The surface covered by this minibinder lay across helices, strands and loops of a DUF4304 domain-containing protein from Hymenobacter, and it mixed exposed hydrophobic side chains with charged ones. All structures and outcomes were computed rather than measured, with the effect of each replacement deduced from how a predicted interface was rated.

Target sequence: MRQQPLRMTTDLTATFNELVKDILWPAFKRLGYKKSGNNFRYYDAAGWGKIVQFQKASYNSAAELSFTINIGLYLLDYDYYLCGETSGQTFREPACVVRKRIGKLIGSKQDEWFELTELSNKELLFKQLDGYFTQHIHPYLATVQGKEAIYAILLAGHCADFPSVQIHMLFRAGYQEAALQMLRSEFAQSKSNKYYRATLRNLATELGLPAALWATEES

Starting binder, 65 residues: MTLLEFLKELIELAAKIKDEELKSALKDIVFEYYYYNIEIYRELRKEAEEDEEFYDVFAEVMSRR

Initially, the binder's second helix lay against target Phe162, Pro163, Tyr195 and Tyr196. Its third covered target Leu82 and Cys83, and its fourth crossed target Arg92 and Pro94, leading into a tail beside target Arg99. Each variant was compared with the reference, the best design up to that point.

Y41I/Y55H/R65Y was predicted to bind much more weakly and was dropped. In the reference, binder Tyr41 had rested on target Leu82, Cys83 and Phe162, binder Tyr55 on target Arg92 and Pro94, and binder Arg65 had paired with target Glu93. The variant could not be placed reliably, and no single replacement could be blamed.

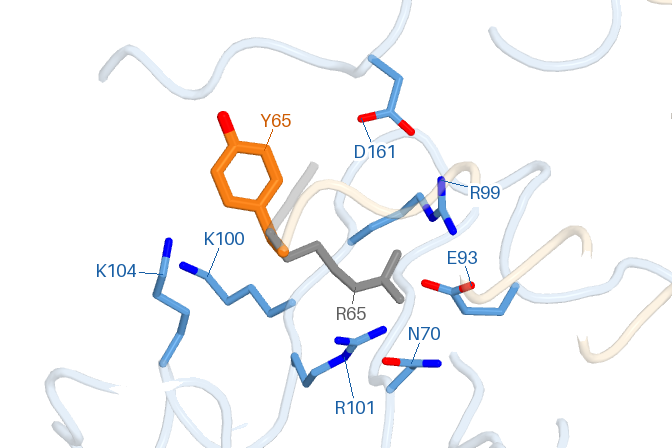
R65Y overlaid on the earlier design's pose near target Glu93 and Arg99, with the old side chain gray, the new one orange and target residues blue. These views use one predicted model apiece and draw its polar contacts as dashes; the text goes by what most predictions agree on, which may be fewer bonds.

M62F left predicted binding essentially unchanged and was not kept. Methionine in the binder's tail had only grazed target Arg99 and Asp161. Phenylalanine made a backbone hydrogen bond to Arg99, an interaction that needs no particular side chain.

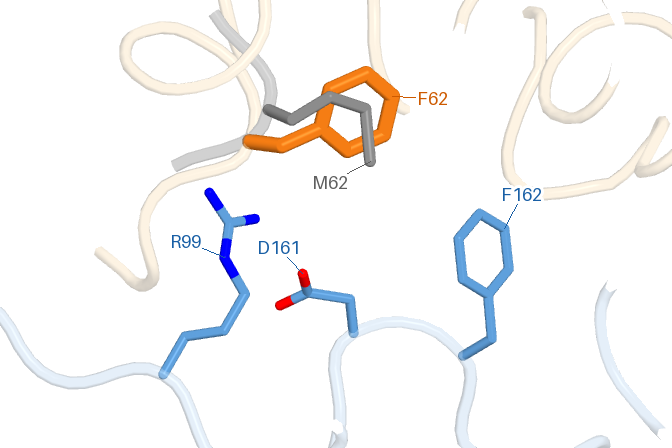
M62F with target Arg99, Asp161 and Phe162.

V57S was computed to be strongly favorable and became the reference. Both valine and serine, in the fourth helix, merely brushed target Ser58, so local contacts did not explain the gain. Elsewhere, binder Arg64 acquired a backbone hydrogen bond to target Asp161, while binder Glu60 approached the similarly charged target Asp111. The smaller, polar residue may have let the helix and tail settle differently.

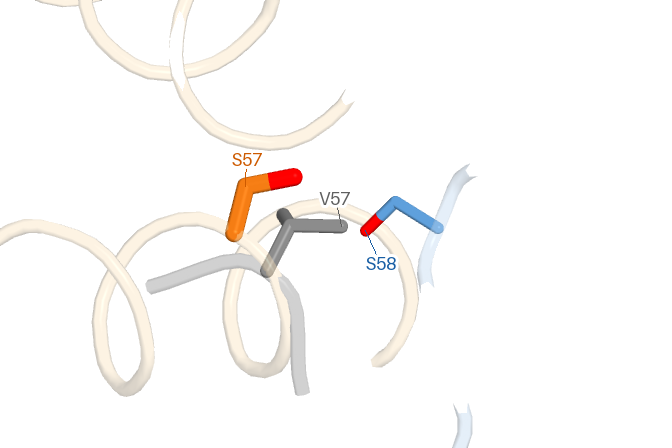
V57S beside target Ser58.

E52Q was predicted to destabilize the complex greatly and was discarded. Binder Glu52, in the fourth helix, had formed a salt bridge with target Arg92, which glutamine hardly reached. The bond from binder Arg64 to target Asp161 also disappeared. Because glutamine keeps the shape of glutamate without its charge, the charge was probably what mattered.

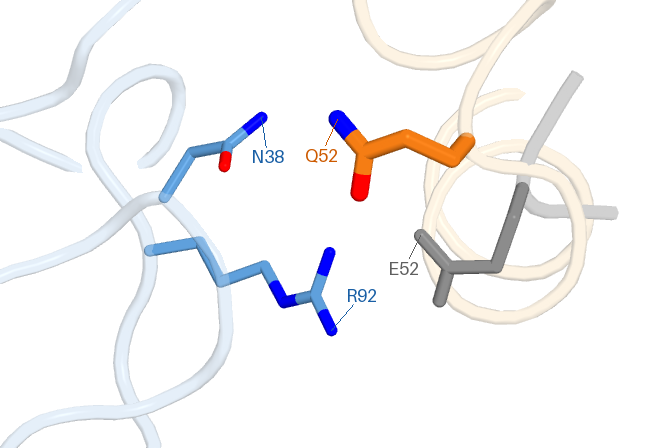
E52Q with target Asn38 and Arg92.

With R65Q, the binder was predicted to bind more weakly, and arginine stayed. This terminal residue had hydrogen-bonded to target Gln55 and Asn70, paired with Glu93 and lain along Arg99 and Lys100. Glutamine only skimmed target Arg101 and Lys104. A long cation apparently earned its place here despite the positive charges around it.

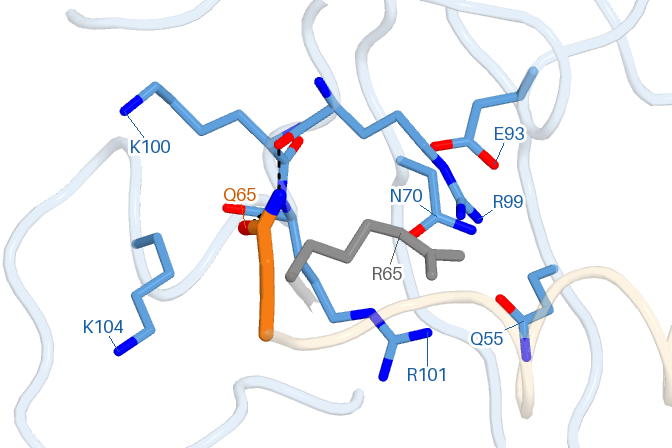
R65Q with target Gln55, Asn70, Glu93, Arg99 and Arg101.

I17F was computed to be unfavorable and was set aside. Isoleucine, in the loop after the first helix, had no lasting target contact, and phenylalanine scarcely met target Tyr59. Binder Arg64 lost its bond to target Asp161, but the local contacts offered no clear cause.

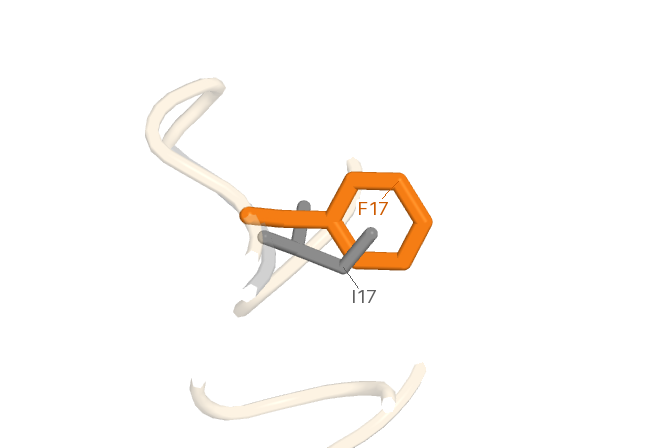
I17F, with no target residue close enough to be drawn.

L4K was computed to be about neutral and was not adopted. Neither side chain at this first-helix position held on to the target. Distant contacts shifted, with binder Ser63 gaining a hydrogen bond to target Arg101 and binder Tyr36 leaving target Tyr196, to no net effect.

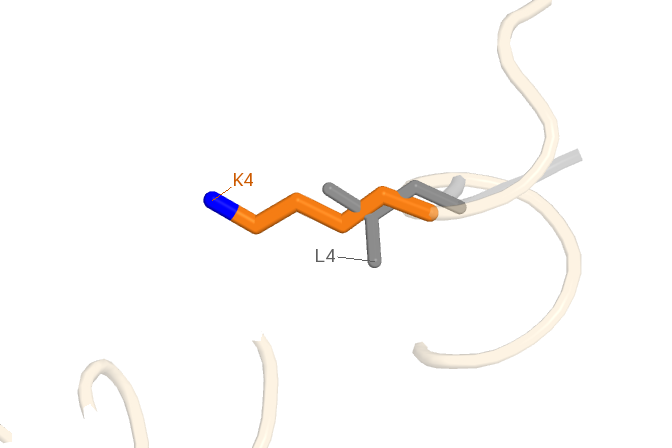
L4K, with no target residue near enough to be shown.

Y41Q was predicted to weaken binding severely and was rejected. Binder Tyr41, in the third helix, had packed against target Leu82 and Phe162, and with glutamine no dependable binding arrangement emerged. That hydrophobic pair probably needed a broad ring, consistent with the earlier loss in the variant containing isoleucine here.

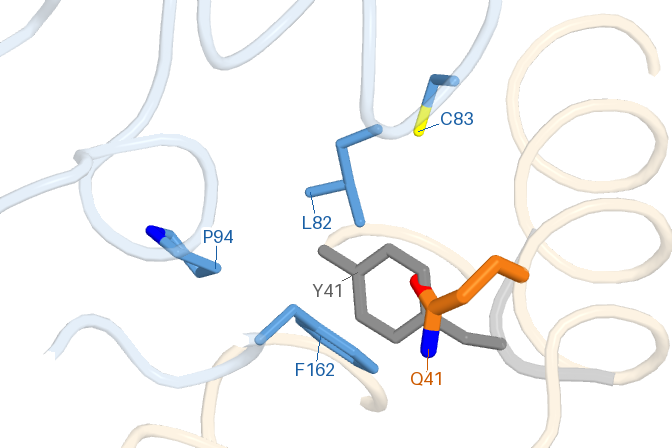
Y41Q overlaid on the earlier design's pose, with target Leu82, Cys83, Pro94 and Phe162.

E60Y was computed to be highly unfavorable, so glutamate remained. Binder Glu60 had made a hydrogen bond to target Gln55 and a salt bridge to Arg101. Tyrosine lay against both and against target Trp113, and it removed a negative charge near target Asp111. The added packing apparently could not repay the lost polar interactions.

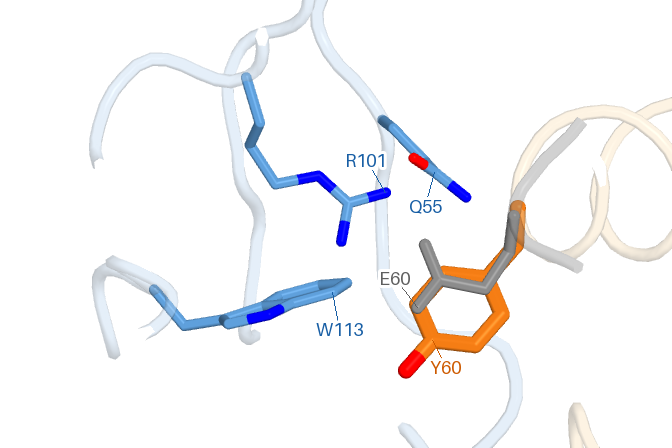
E60Y with target Gln55, Arg101 and Trp113.

E52S was predicted to destabilize the complex and was also dropped. The short, neutral serine gave up the salt bridge to target Arg92 and made no stable contact instead. This again pointed to the value of the charge, although the contacts did not reveal why serine cost less than glutamine.

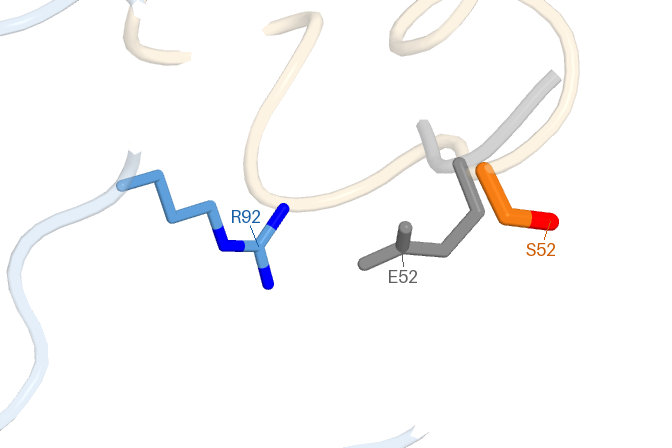
E52S beside target Arg92.

K16D was predicted to bind far more weakly and went no further. Lysine, at the end of the first helix, had lightly touched target Ser58 and Tyr59. Aspartate gained a hydrogen bond to Ser58, but binder Tyr36 left target Tyr196, and binder Arg42 and Arg64 lost bonds to target Tyr81 and Asp161, respectively. A local gain thus seemed to come with poorer seating elsewhere.

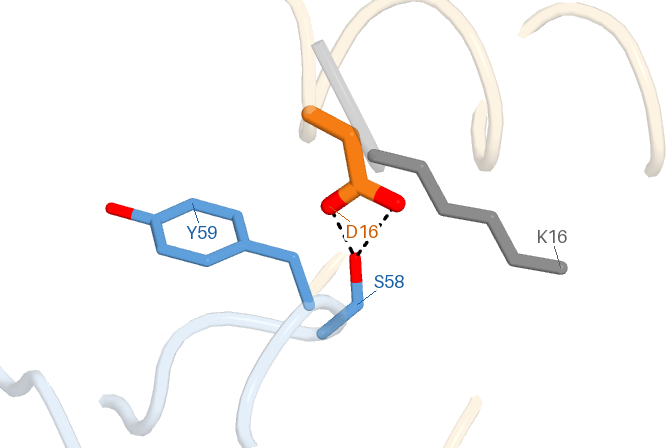
K16D with target Ser58 and Tyr59.

K18Y/R42N/E60K was computed to be very unfavorable and was abandoned. Binder Lys18 had leaned on target Tyr59, and binder Arg42 had hydrogen-bonded to the backbone of target Tyr81 and Leu82. The variant's position on the target was too uncertain to assign contacts. Asparagine may have been too short, and lysine at binder position 60 may have repelled target Arg101, but neither was tested alone.

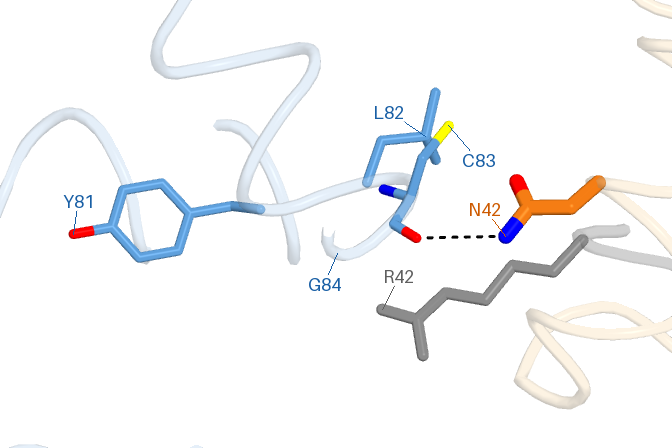
R42N with target Tyr81, Leu82, Cys83 and Gly84.

K16Y/A59V/S63Y was predicted to bind more tightly and became the reference. Binder Tyr16 packed against target Tyr59, which lysine had only grazed. Binder Val59 met target Gln55 and Pro94, where alanine had offered a backbone bond to Arg99. Binder Tyr63, replacing a barely engaged serine, lay along target Asn70, Arg99, Lys100 and Arg101 and hydrogen-bonded to Glu93. Each larger side chain plausibly filled open space, though their contributions could not be separated.

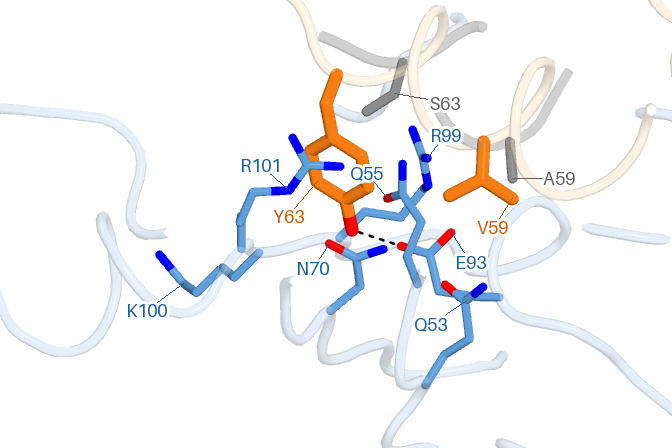
S63Y and A59V with target Gln55, Asn70, Glu93, Arg99 and Arg101.

E32T/Y34M/Y36A was predicted to stabilize the complex, and all three second-helix replacements were carried forward. Binder Thr32 came just within reach of target Asn193, whereas glutamate had no steady partner, and binder Met34 preserved the contact with target Phe162. Binder Tyr36 had rested on target Asn193 and Tyr196; alanine instead met Tyr195 and made a backbone hydrogen bond to Thr199. Binder Tyr35 gained contacts with target Asp161 and Tyr196, suggesting that the slimmer helix as a whole sat more snugly.

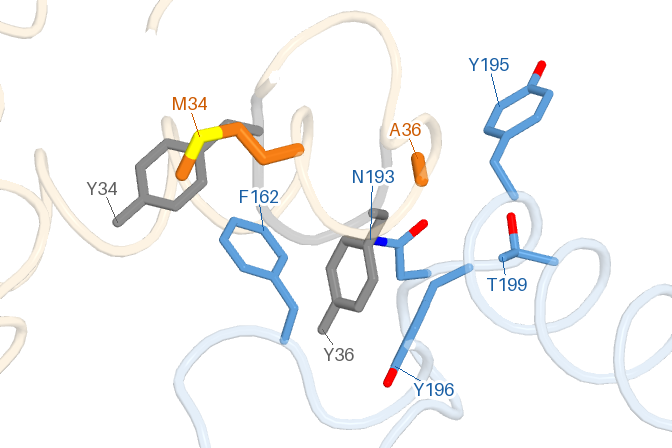
Y36A and Y34M with target Phe162, Asn193, Tyr195, Tyr196 and Thr199.

Y63R was computed to be favorable and gave the next reference. Arginine turned the tyrosine's hydrogen bond to target Glu93 into a salt bridge while still lying along target Arg99 and Arg101. Binder Phe31 also reached target Phe162, and binder Val59 made a backbone bond to target Arg99. As at binder position 65, pairing with Glu93 apparently outweighed the nearby like charges.

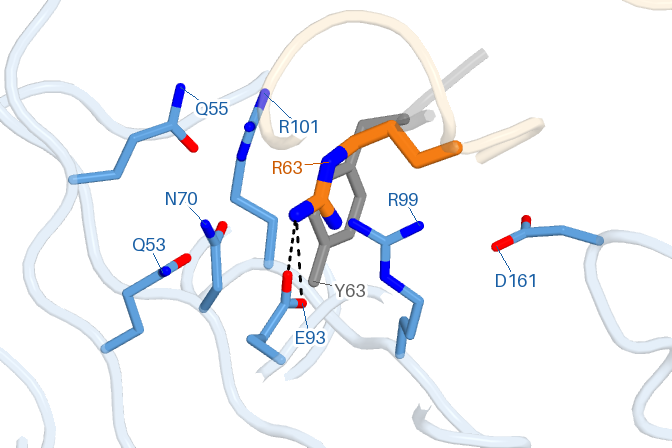
Y63R with target Glu93, Arg99 and Arg101.

A36V/I38F/E52Q was predicted to bind more weakly and was not retained. Binder Val36 kept the contact with target Tyr195 but lost the backbone bond to Thr199. Binder Phe38 held target Phe162 while exchanging Leu82 for Val165. Binder Gln52 made only a hydrogen bond to target Arg92. Since E52Q alone had been unfavorable, it could have accounted for the decline, leaving the other replacements unresolved.

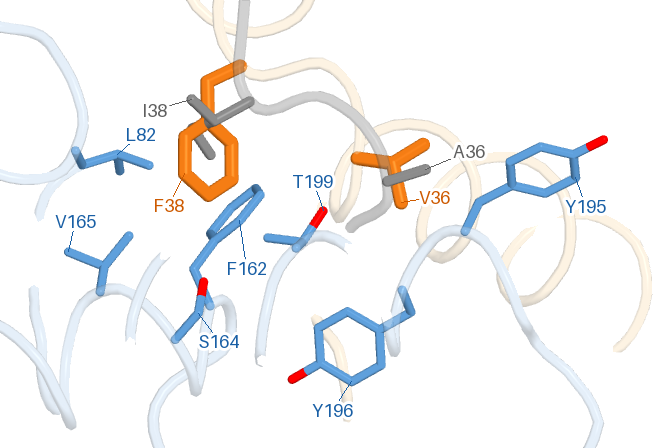
I38F and A36V with target Leu82, Phe162, Val165, Tyr195 and Thr199.

A15G/Y35R/R63Y was predicted to destabilize the complex, and the reference stood. Binder Gly15, like alanine, made only glancing contact near target Ser58. Binder Arg35 preserved most of the tyrosine's contacts, including those with target Phe162, Pro163 and Tyr196. Binder Tyr63 surrendered the salt bridge to target Glu93, undoing an earlier gain. That reversal probably contributed, and glycine may also have loosened the first helix.

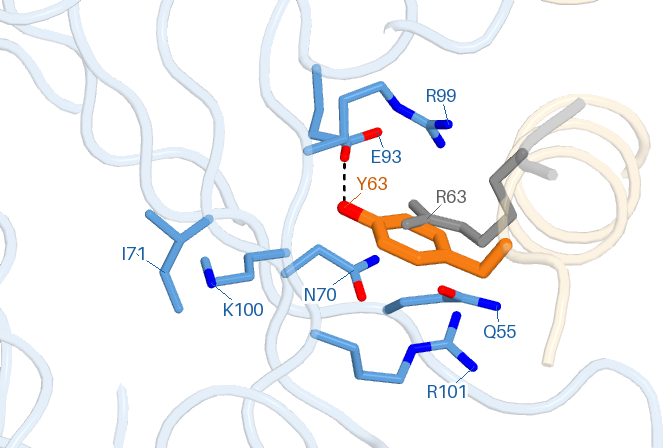
R63Y with target Asn70, Glu93, Arg99 and Arg101.

The best design overall was the one obtained with Y63R, which differed from the start by K16Y/E32T/Y34M/Y36A/V57S/A59V/S63R. It was predicted to bind much more tightly than the starting binder, and its interface was modelled with confidence.

Final binder: MTLLEFLKELIELAAYIKDEELKSALKDIVFTYMYANIEIYRELRKEAEEDEEFYDSFVEVMRRR

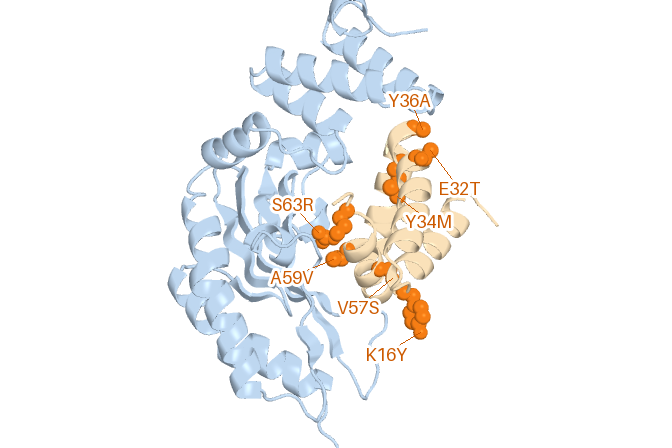
The whole final complex, with the target pale blue, the binder pale orange and side chains that differ from the start as orange spheres.

The predictions favored a hydrophobic center bordered by matched charges. Target Leu82, Cys83 and Phe162 were best served by the ring of binder Tyr41, with binder Phe31, Met34, Tyr35 and Ile38 also surrounding Phe162. Binder Tyr55, Phe58 and Val59 covered target Pro94, while binder Arg42 and Arg45 addressed the backbone of target Tyr81 and Leu82 and the charge of Asp79. Glutamates were preferred at binder positions 52 and 60, opposite target Arg92 and Arg101, and arginine at 63, opposite Glu93. Binder Arg65 had also been preferred, though it held no steady contact in the final model. Serine was strongly favored at binder position 57, for unclear reasons, while Tyr16 and the small Ala36 were supported only within combinations. The predictions argued against neutralizing the paired charges, trading the ring at binder position 41 for a smaller polar group, or introducing aspartate at 16 or phenylalanine at 17.